The target is a YCII-related domain-containing protein from Paenibacillus: MSDKQEFIYVIRLQPAYVDRSTWTDRENTIVEEHFQYLLQLKEAGELILAGRTETYDEKTFGIVILRVDNELEARLIMEQDPAVSSQLMISELYPYRIAVM

The starting binder is a nanobody, numbered sequentially along its chain: EVQLVESGGGVVQPGGSLRLSCAASGFTFSRYVMYWYRQAAGIERELIASILGSGITKYVDSVKGRFTISRDNSENTMYLQMNSLRAEDTGLYYCATAKFRGGELYIVWGQGTLVTVSS

In silico complex, binder last:
């Protein structure tokens, strides 16, 4: 039997960064590092799915769906995400159930 | 309960200076990006400055070089030093932070402190 549990974290840009025309190399580098981080999670077998909405307004958000051993591990993964640790984005973690795939 | 209380507003002549303070409570202040917004009469609130928990800052063009945002994480306090003030800087100044609830971002506001730049 699997002991793995599923979690989702939701990310949104901080208000100061919603207007991408104001981004510098710092913000662009963070987003690239975030993408590489997600690829590493996939390689480790911890990532189920990641994506974002394409509304391009204050409602846009991204999601990361994890399958890991416990909530502490999921929280550490979320907090180490470059998008989150840099405070480019704000995040929230939830226990999750995949109903259909 | 998150509370944000601004102080330091007043009347000042063009070219003058003011320092605003924001006392924060009810959350882990060092974990949050803090903001100053301002609102002139008849206009929507405008984000003017932000400061990360780490101290990294960002400003809108209209205040760059004149305003300095800072924070003291040990005192749960944020500041806005305003120099070279202009009539167009007149308005209510709000301390703010963003919180995440139920998948949505919402902004917690202070009550505002009035800055009047007048000859």
């Amino acid at each position: 039997m699997s002991d793995k549990q599923e979690f989702i974290y939701v990310i949104r840009l901080q208000p100061a960064y919603v207007d991408r025309s104001t981004w510098t190399d710092r913000e662009n580098t963070i987003v690239e590092e975030h993408f590489q981080y997600l690829l590493q999670l996939k390689e480790a077998g911890e990532l189920i799915l990641a994506g974002r909405t394409e509304t391009y307004d204050e409602k846009t958000f991204g999601i990361v769906i994890l399958r890991v051993d416990n909530e502490l591990e999921a929280r550490l993964i979320m907090e180490q995400d470059p998008a989150v640790s840099s405070q480019l984005m704000i995040s929230e973690l939830y226990p999750y159930r995949i109903a259909v795939m | 309960e998150v509370q944000l209380v601004e102080s330091g507003g007043g009347v000042v002549q063009p070219g003058g200076s003011l320092r605003l303070s924001c006392a924060a409570s009810g959350f882990t202040f060092s974990r949050y990006v803090m903001y100053w917004y301002r609102q002139a009469a008849g206009i929507e609130r405008e984000l003017i400055a932000s400061i990360l928990g780490s101290g990294i800052t960002k400003y809108v063009d209209s205040v760059k070089g004149r305003f300095t945002i800072s924070r003291d994480n040990s005192e749960n306090t944020m500041y806005l030093q305003m120099n070279s003030l202009r009539a167009e800087d007149t308005g209510l100044y709000y301390c703010a932070t963003a919180k995440f609830r139920g998948g949505e971002l919402y902004i917690v506001w202070g009550q505002g402190t009035l800055v009047t730049v007048s000859s």

All the structures and binding outcomes here come from computation, and none has been measured.

We begin with L52F in the binder's CDR2, where leucine rests against the target's Q87. Predicted affinity decreases, and the starting design remains the current lead. The variant cannot be placed on the target with confidence, so we can only infer that a rigid aromatic ring fits here less well than leucine.

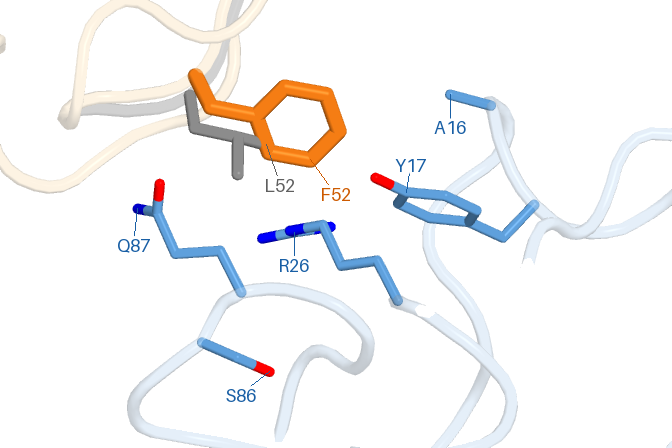
L52F is shown near target A16, Y17, R26, S86 and Q87, with the old side chain in gray, the new one in orange and the target's residues in blue. In every panel, a dashed line is a polar contact in that particular model; the text goes by what most predictions agree on, which may be fewer bonds.

In CDR3, E104D shortens a glutamate that just grazes the target's R12. This edit is expected to hurt, so the glutamate stays. No reliable pose emerges, but since aspartate keeps the negative charge, the likely difference is its shorter reach toward the arginine.

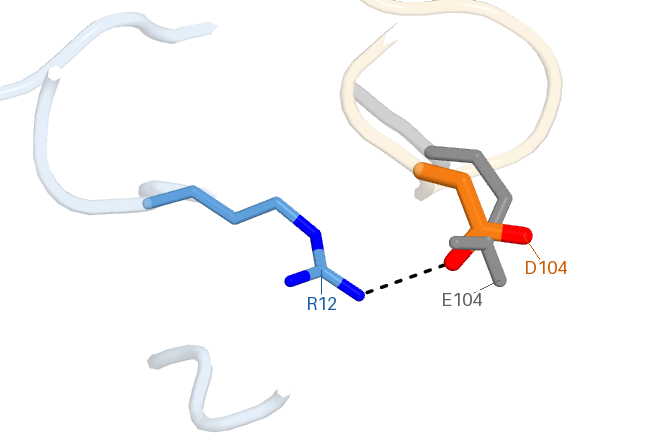
E104D is shown beside target R12.

Over in CDR1, R31Q replaces an arginine whose backbone hydrogen-bonds to the target's Q87. Predicted affinity increases, and this variant becomes the current lead. Glutamine keeps the backbone bond, while the binder's F100 loses its contact with target I11. These contacts don't explain the gain.

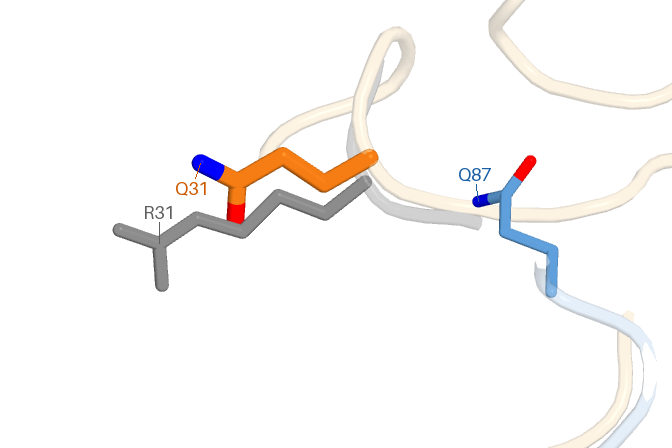
R31Q is shown beside target Q87.

The next variant combines Y35L and S50N. The CDR1 tyrosine hydrogen-bonds to the target's Q14 and lies against P15 and A16 in the same loop, while the CDR2 serine only brushes A16. The pair is predicted to impair binding severely and is set aside. There is no trustworthy pose to inspect. Leucine lacks tyrosine's ring and hydroxyl, which is a plausible cost, but we cannot separate the effects of the two edits.

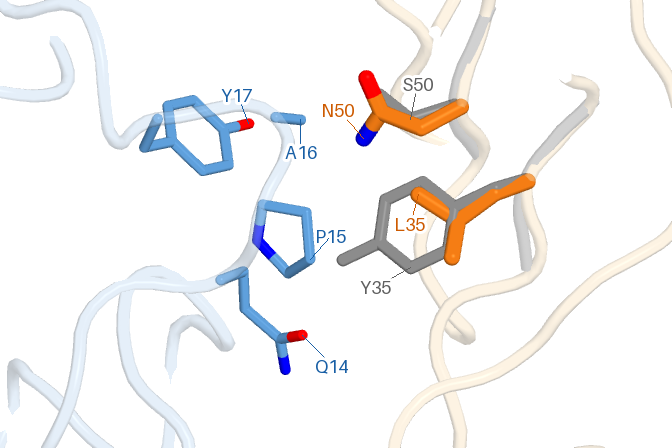
Y35L and S50N are laid onto the earlier design's pose, with target Q14, P15, A16 and Y17.

K99T changes a CDR3 lysine in marginal contact with the target's I90. Predicted affinity is essentially unchanged, and the current lead keeps its lysine. Threonine meets I90 just as lightly, suggesting that neither length nor charge matters much here.

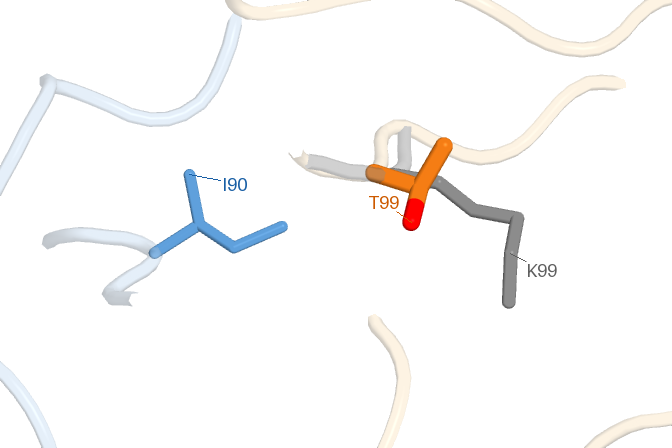
K99T is shown beside target I90.

With L52V, we return to the CDR2 leucine lying against target Q87. Predicted affinity decreases sharply, so leucine is retained. The variant has no dependable pose. Taken with the phenylalanine result, this suggests a need for leucine's particular shape, with valine perhaps too short and the ring too bulky.

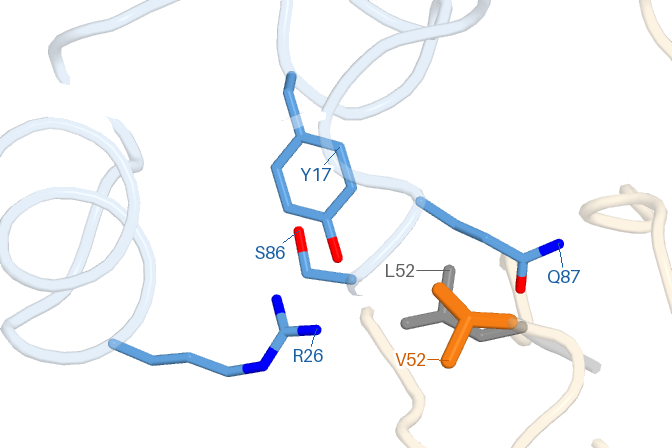
L52V is shown with target Y17, R26, S86 and Q87.

Now consider F100I. This CDR3 phenylalanine sits on the target's strands, touching V10, R12, I90, S91 and E92. The edit is expected to help greatly, and it joins Q31 in the current lead. Isoleucine touches the same residues, so the ring appears unnecessary. A smaller, branched hydrophobic side chain may settle more comfortably on this surface, although the contacts alone don't show why.

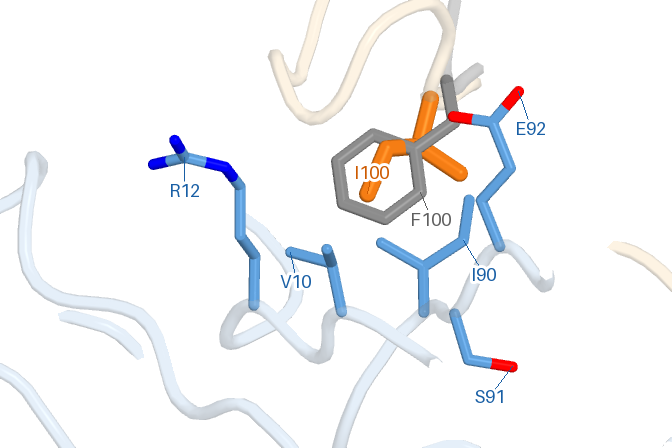
F100I is shown with target V10, R12, I90, S91 and E92.

Y35W enlarges the CDR1 aromatic that hydrogen-bonds to target Q14 and covers P15 and A16. There is a large decrease in predicted affinity, and tyrosine stays. Without a confident structure the reason is an inference: tryptophan is wider and cannot put a polar group where tyrosine holds its hydroxyl.

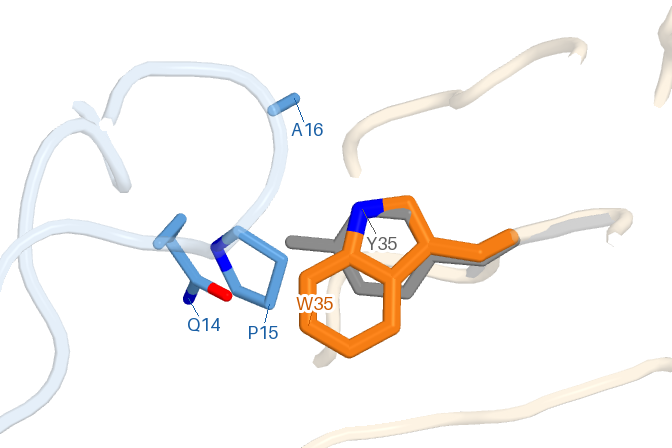
Y35W is laid onto the earlier design's pose, with target Q14, P15 and A16.

Q31H and L52Y come together, both at positions facing the target's Q87. The CDR1 glutamine bonds to it through the backbone, and the CDR2 leucine leans against it. This variant is expected to hurt binding badly, and neither edit is kept. Its placement on the target is uncertain. Trouble with a ring at binder position 52 would agree with L52F, but the histidine may also contribute.

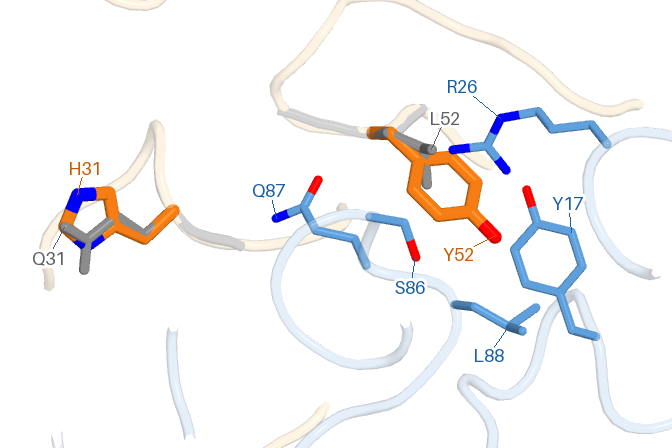
Q31H and L52Y are laid onto the earlier design's pose, with target Y17, R26, S86, Q87 and L88.

Further along CDR2, K58Y replaces a lysine that hydrogen-bonds to the target's T22 and to the backbone of its A16. Predicted affinity decreases steeply, leaving the current lead as it is. No convincing pose results. Lysine's flexible chain probably delivers its amine to those partners in a way that a stiff ring cannot copy.

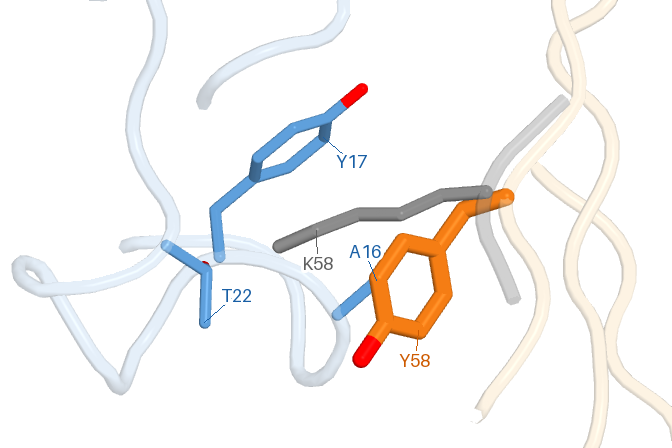
K58Y is shown with target A16, Y17 and T22.

G102K adds a long, charged side chain to a CDR3 glycine whose backbone bonds to target E92 and Y94. Predicted affinity holds about level, and the edit is not carried forward. The backbone bond to Y94 survives, but binder residues 102 and 103 lose their bonds to E92, and the binder's L105 comes off target R12. The loop seems able to accommodate lysine, though it is unclear what offsets those losses.

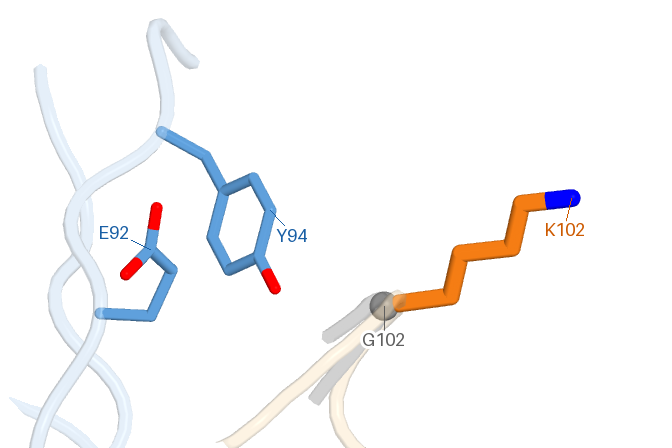
G102K is shown with target E92 and Y94.

Next we pair G53S with I56Y in CDR2. The glycine's backbone bonds to target Q87, and the isoleucine touches R26 on a target helix. Together the edits are predicted to improve binding, and both enter the current lead. Serine keeps the backbone bond and adds a side-chain hydrogen bond to Q87, tyrosine lies against R26, and the binder's I100 loses touch with target V10. The added bond could be responsible, as could the favorable pairing of an aromatic ring with arginine, but neither edit is tested alone.

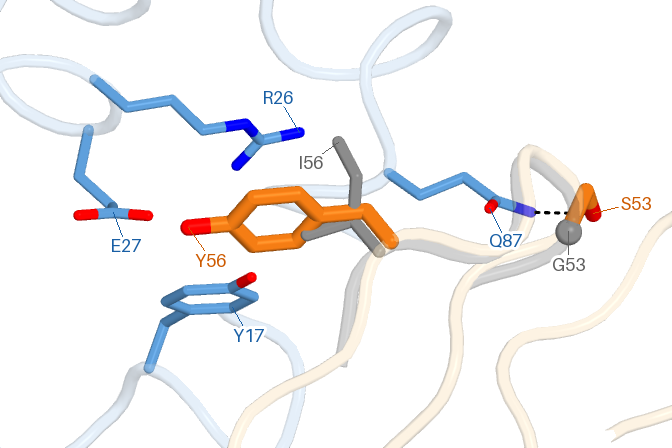
G53S and I56Y are shown with target Y17, R26, E27 and Q87.

Back in CDR3, I100E is combined with L105M. The isoleucine contacts target R12, I90, S91 and E92, and the leucine contacts target R12 and P15. Predicted affinity decreases by a wide margin, and both edits are dropped. The variant yields no reliable complex. Glutamate would bring a negative charge near the target's E92 and nonpolar I90, which looks unfavorable, though methionine may share the blame.

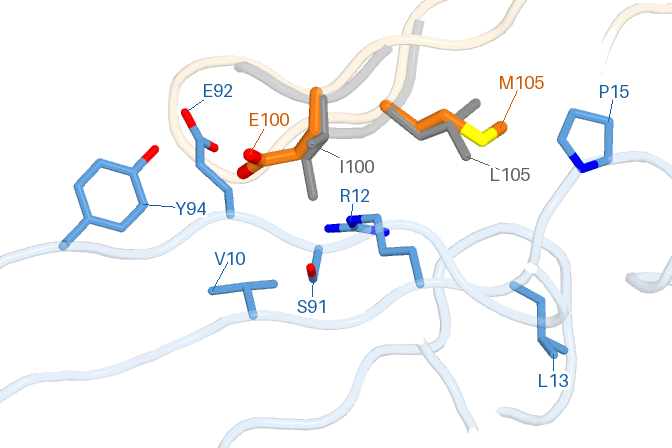
I100E and L105M are laid onto the earlier design's pose, with target V10, R12, L13, P15, S91, E92 and Y94.

Y56E puts an acid in place of the CDR2 tyrosine resting on target R26. The edit is predicted to impair binding strongly, so tyrosine remains. Glutamate does form a salt bridge with R26, but the binder's G102 and G103 lose their backbone bonds to target E92, and its L105 leaves target P15. Charged groups are costly to pull out of water, and this ion pair apparently cannot repay the lost ring and the loosened CDR3.

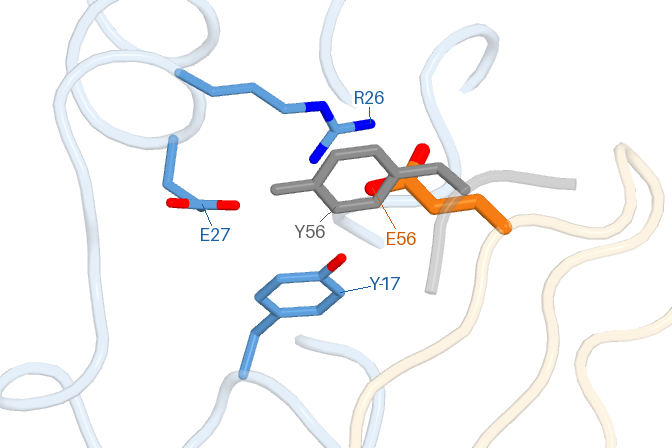
Y56E is shown with target Y17, R26 and E27.

S53L changes the CDR2 serine that hydrogen-bonds to target Q87 through both backbone and side chain. It is expected to hurt a great deal, and the current lead stands. Leucine keeps the backbone bond and presses against Q87, but the side-chain bond is gone, as is the backbone bond from the binder's Q31. A bulky nonpolar group probably disturbs the polar network around the target's glutamine.

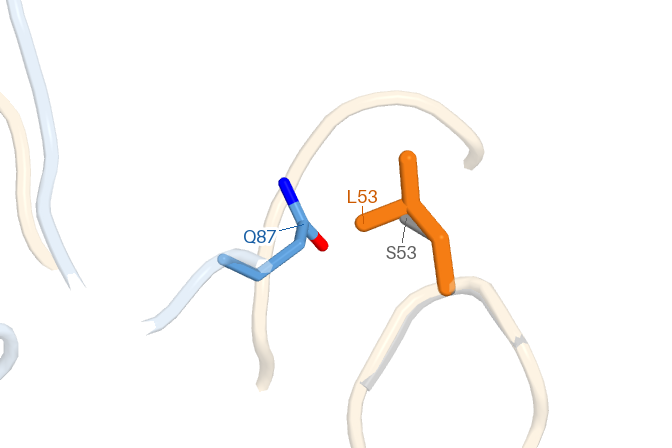
S53L is shown beside target Q87.

K58L revisits the CDR2 lysine, which in the current lead lies along target Y17 while bonding to T22 and the A16 backbone. Predicted affinity decreases, and lysine is kept. Leucine preserves only the Y17 contact. Elsewhere, binder L52 regains target Q87, but framework L47 loses target A16, and binder G102 loses its bonds to target E92 and Y94. As with tyrosine at this position, the missing amine is a likely cause.

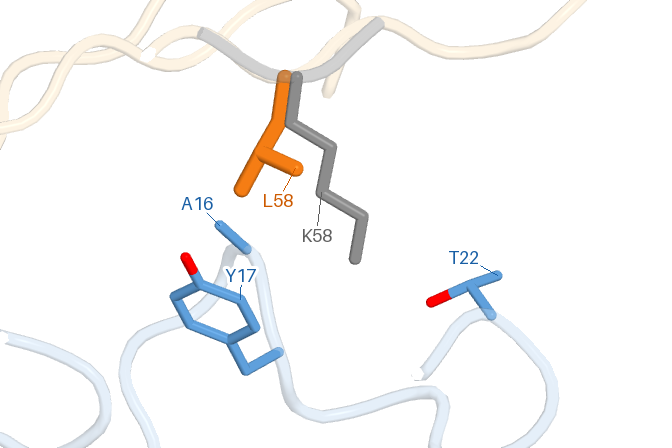
K58L is shown with target A16, Y17 and T22.

G103W places a large ring on the CDR3 glycine whose backbone bonds to target R12, E92 and Y94. This variant is predicted to impair binding heavily and is not adopted. Tryptophan reaches target I8, V10, F61 and Y94, and binder L52 touches target Q87 again. Yet position 103 keeps only its backbone bond to R12, and the neighboring G102 loses its bonds to E92 and Y94. The new hydrophobic contact seems to cost the loop its close fit against the strand.

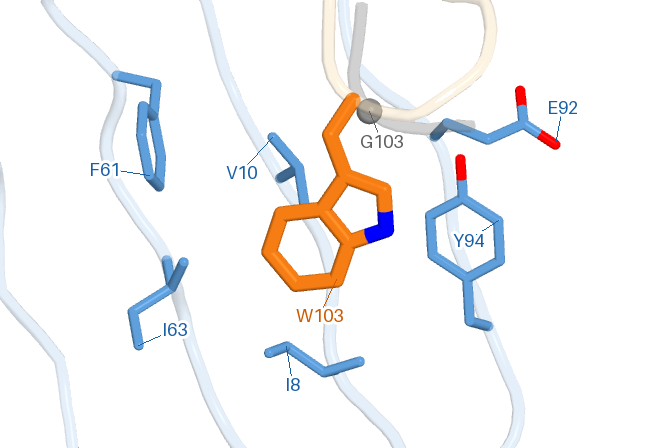
G103W is shown with target I8, V10, F61, I63, E92 and Y94.

The best design overall carries R31Q, G53S, I56Y and F100I. Its interface is modelled with confidence, and its predicted affinity is far above that of the start: EVQLVESGGGVVQPGGSLRLSCAASGFTFSQYVMYWYRQAAGIERELIASILSSGYTKYVDSVKGRFTISRDNSENTMYLQMNSLRAEDTGLYYCATAKIRGGELYIVWGQGTLVTVSS

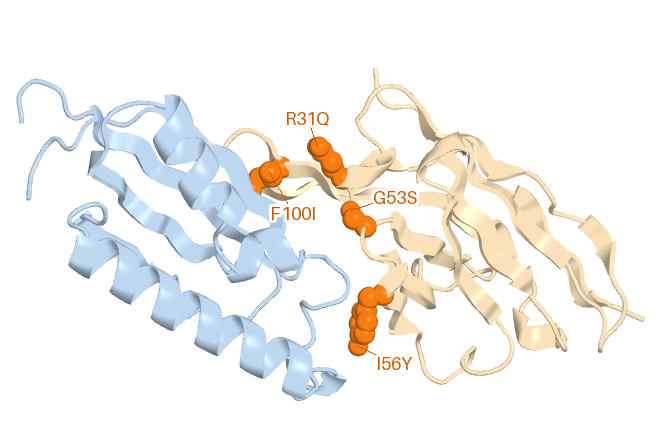
The whole final complex is shown with the target in pale blue, the binder in pale orange and the side chains that differ from the start as orange spheres.

So what does this target want from a binder? Against its strands, the predictions favor a compact hydrophobic side chain at binder position 100, with isoleucine preferred to phenylalanine. They also favor a CDR3 backbone close enough to bond with target R12, E92 and Y94. That argues for glycine at binder position 103 and glutamate at 104, which forms a salt bridge with target R12 in the final model. Binder positions 99 and 102 tolerate the edits tried.

Along the target's loop from Q14 to Y17, the predictions favor the binder's Y35 and K58, each combining packing with hydrogen bonding. Around target Q87, they favor glutamine at binder position 31, leucine at 52 and a small polar serine at 53, with tyrosine at 56 against target R26.

The edits to avoid, on these predictions, are those that resize binder positions 35 or 52, remove the amine at 58, add bulk at 53 or 103, or put an acid at 56 and probably at 100. Even a new salt bridge or a broader hydrophobic contact can lower predicted affinity when it comes at the expense of existing backbone hydrogen bonds.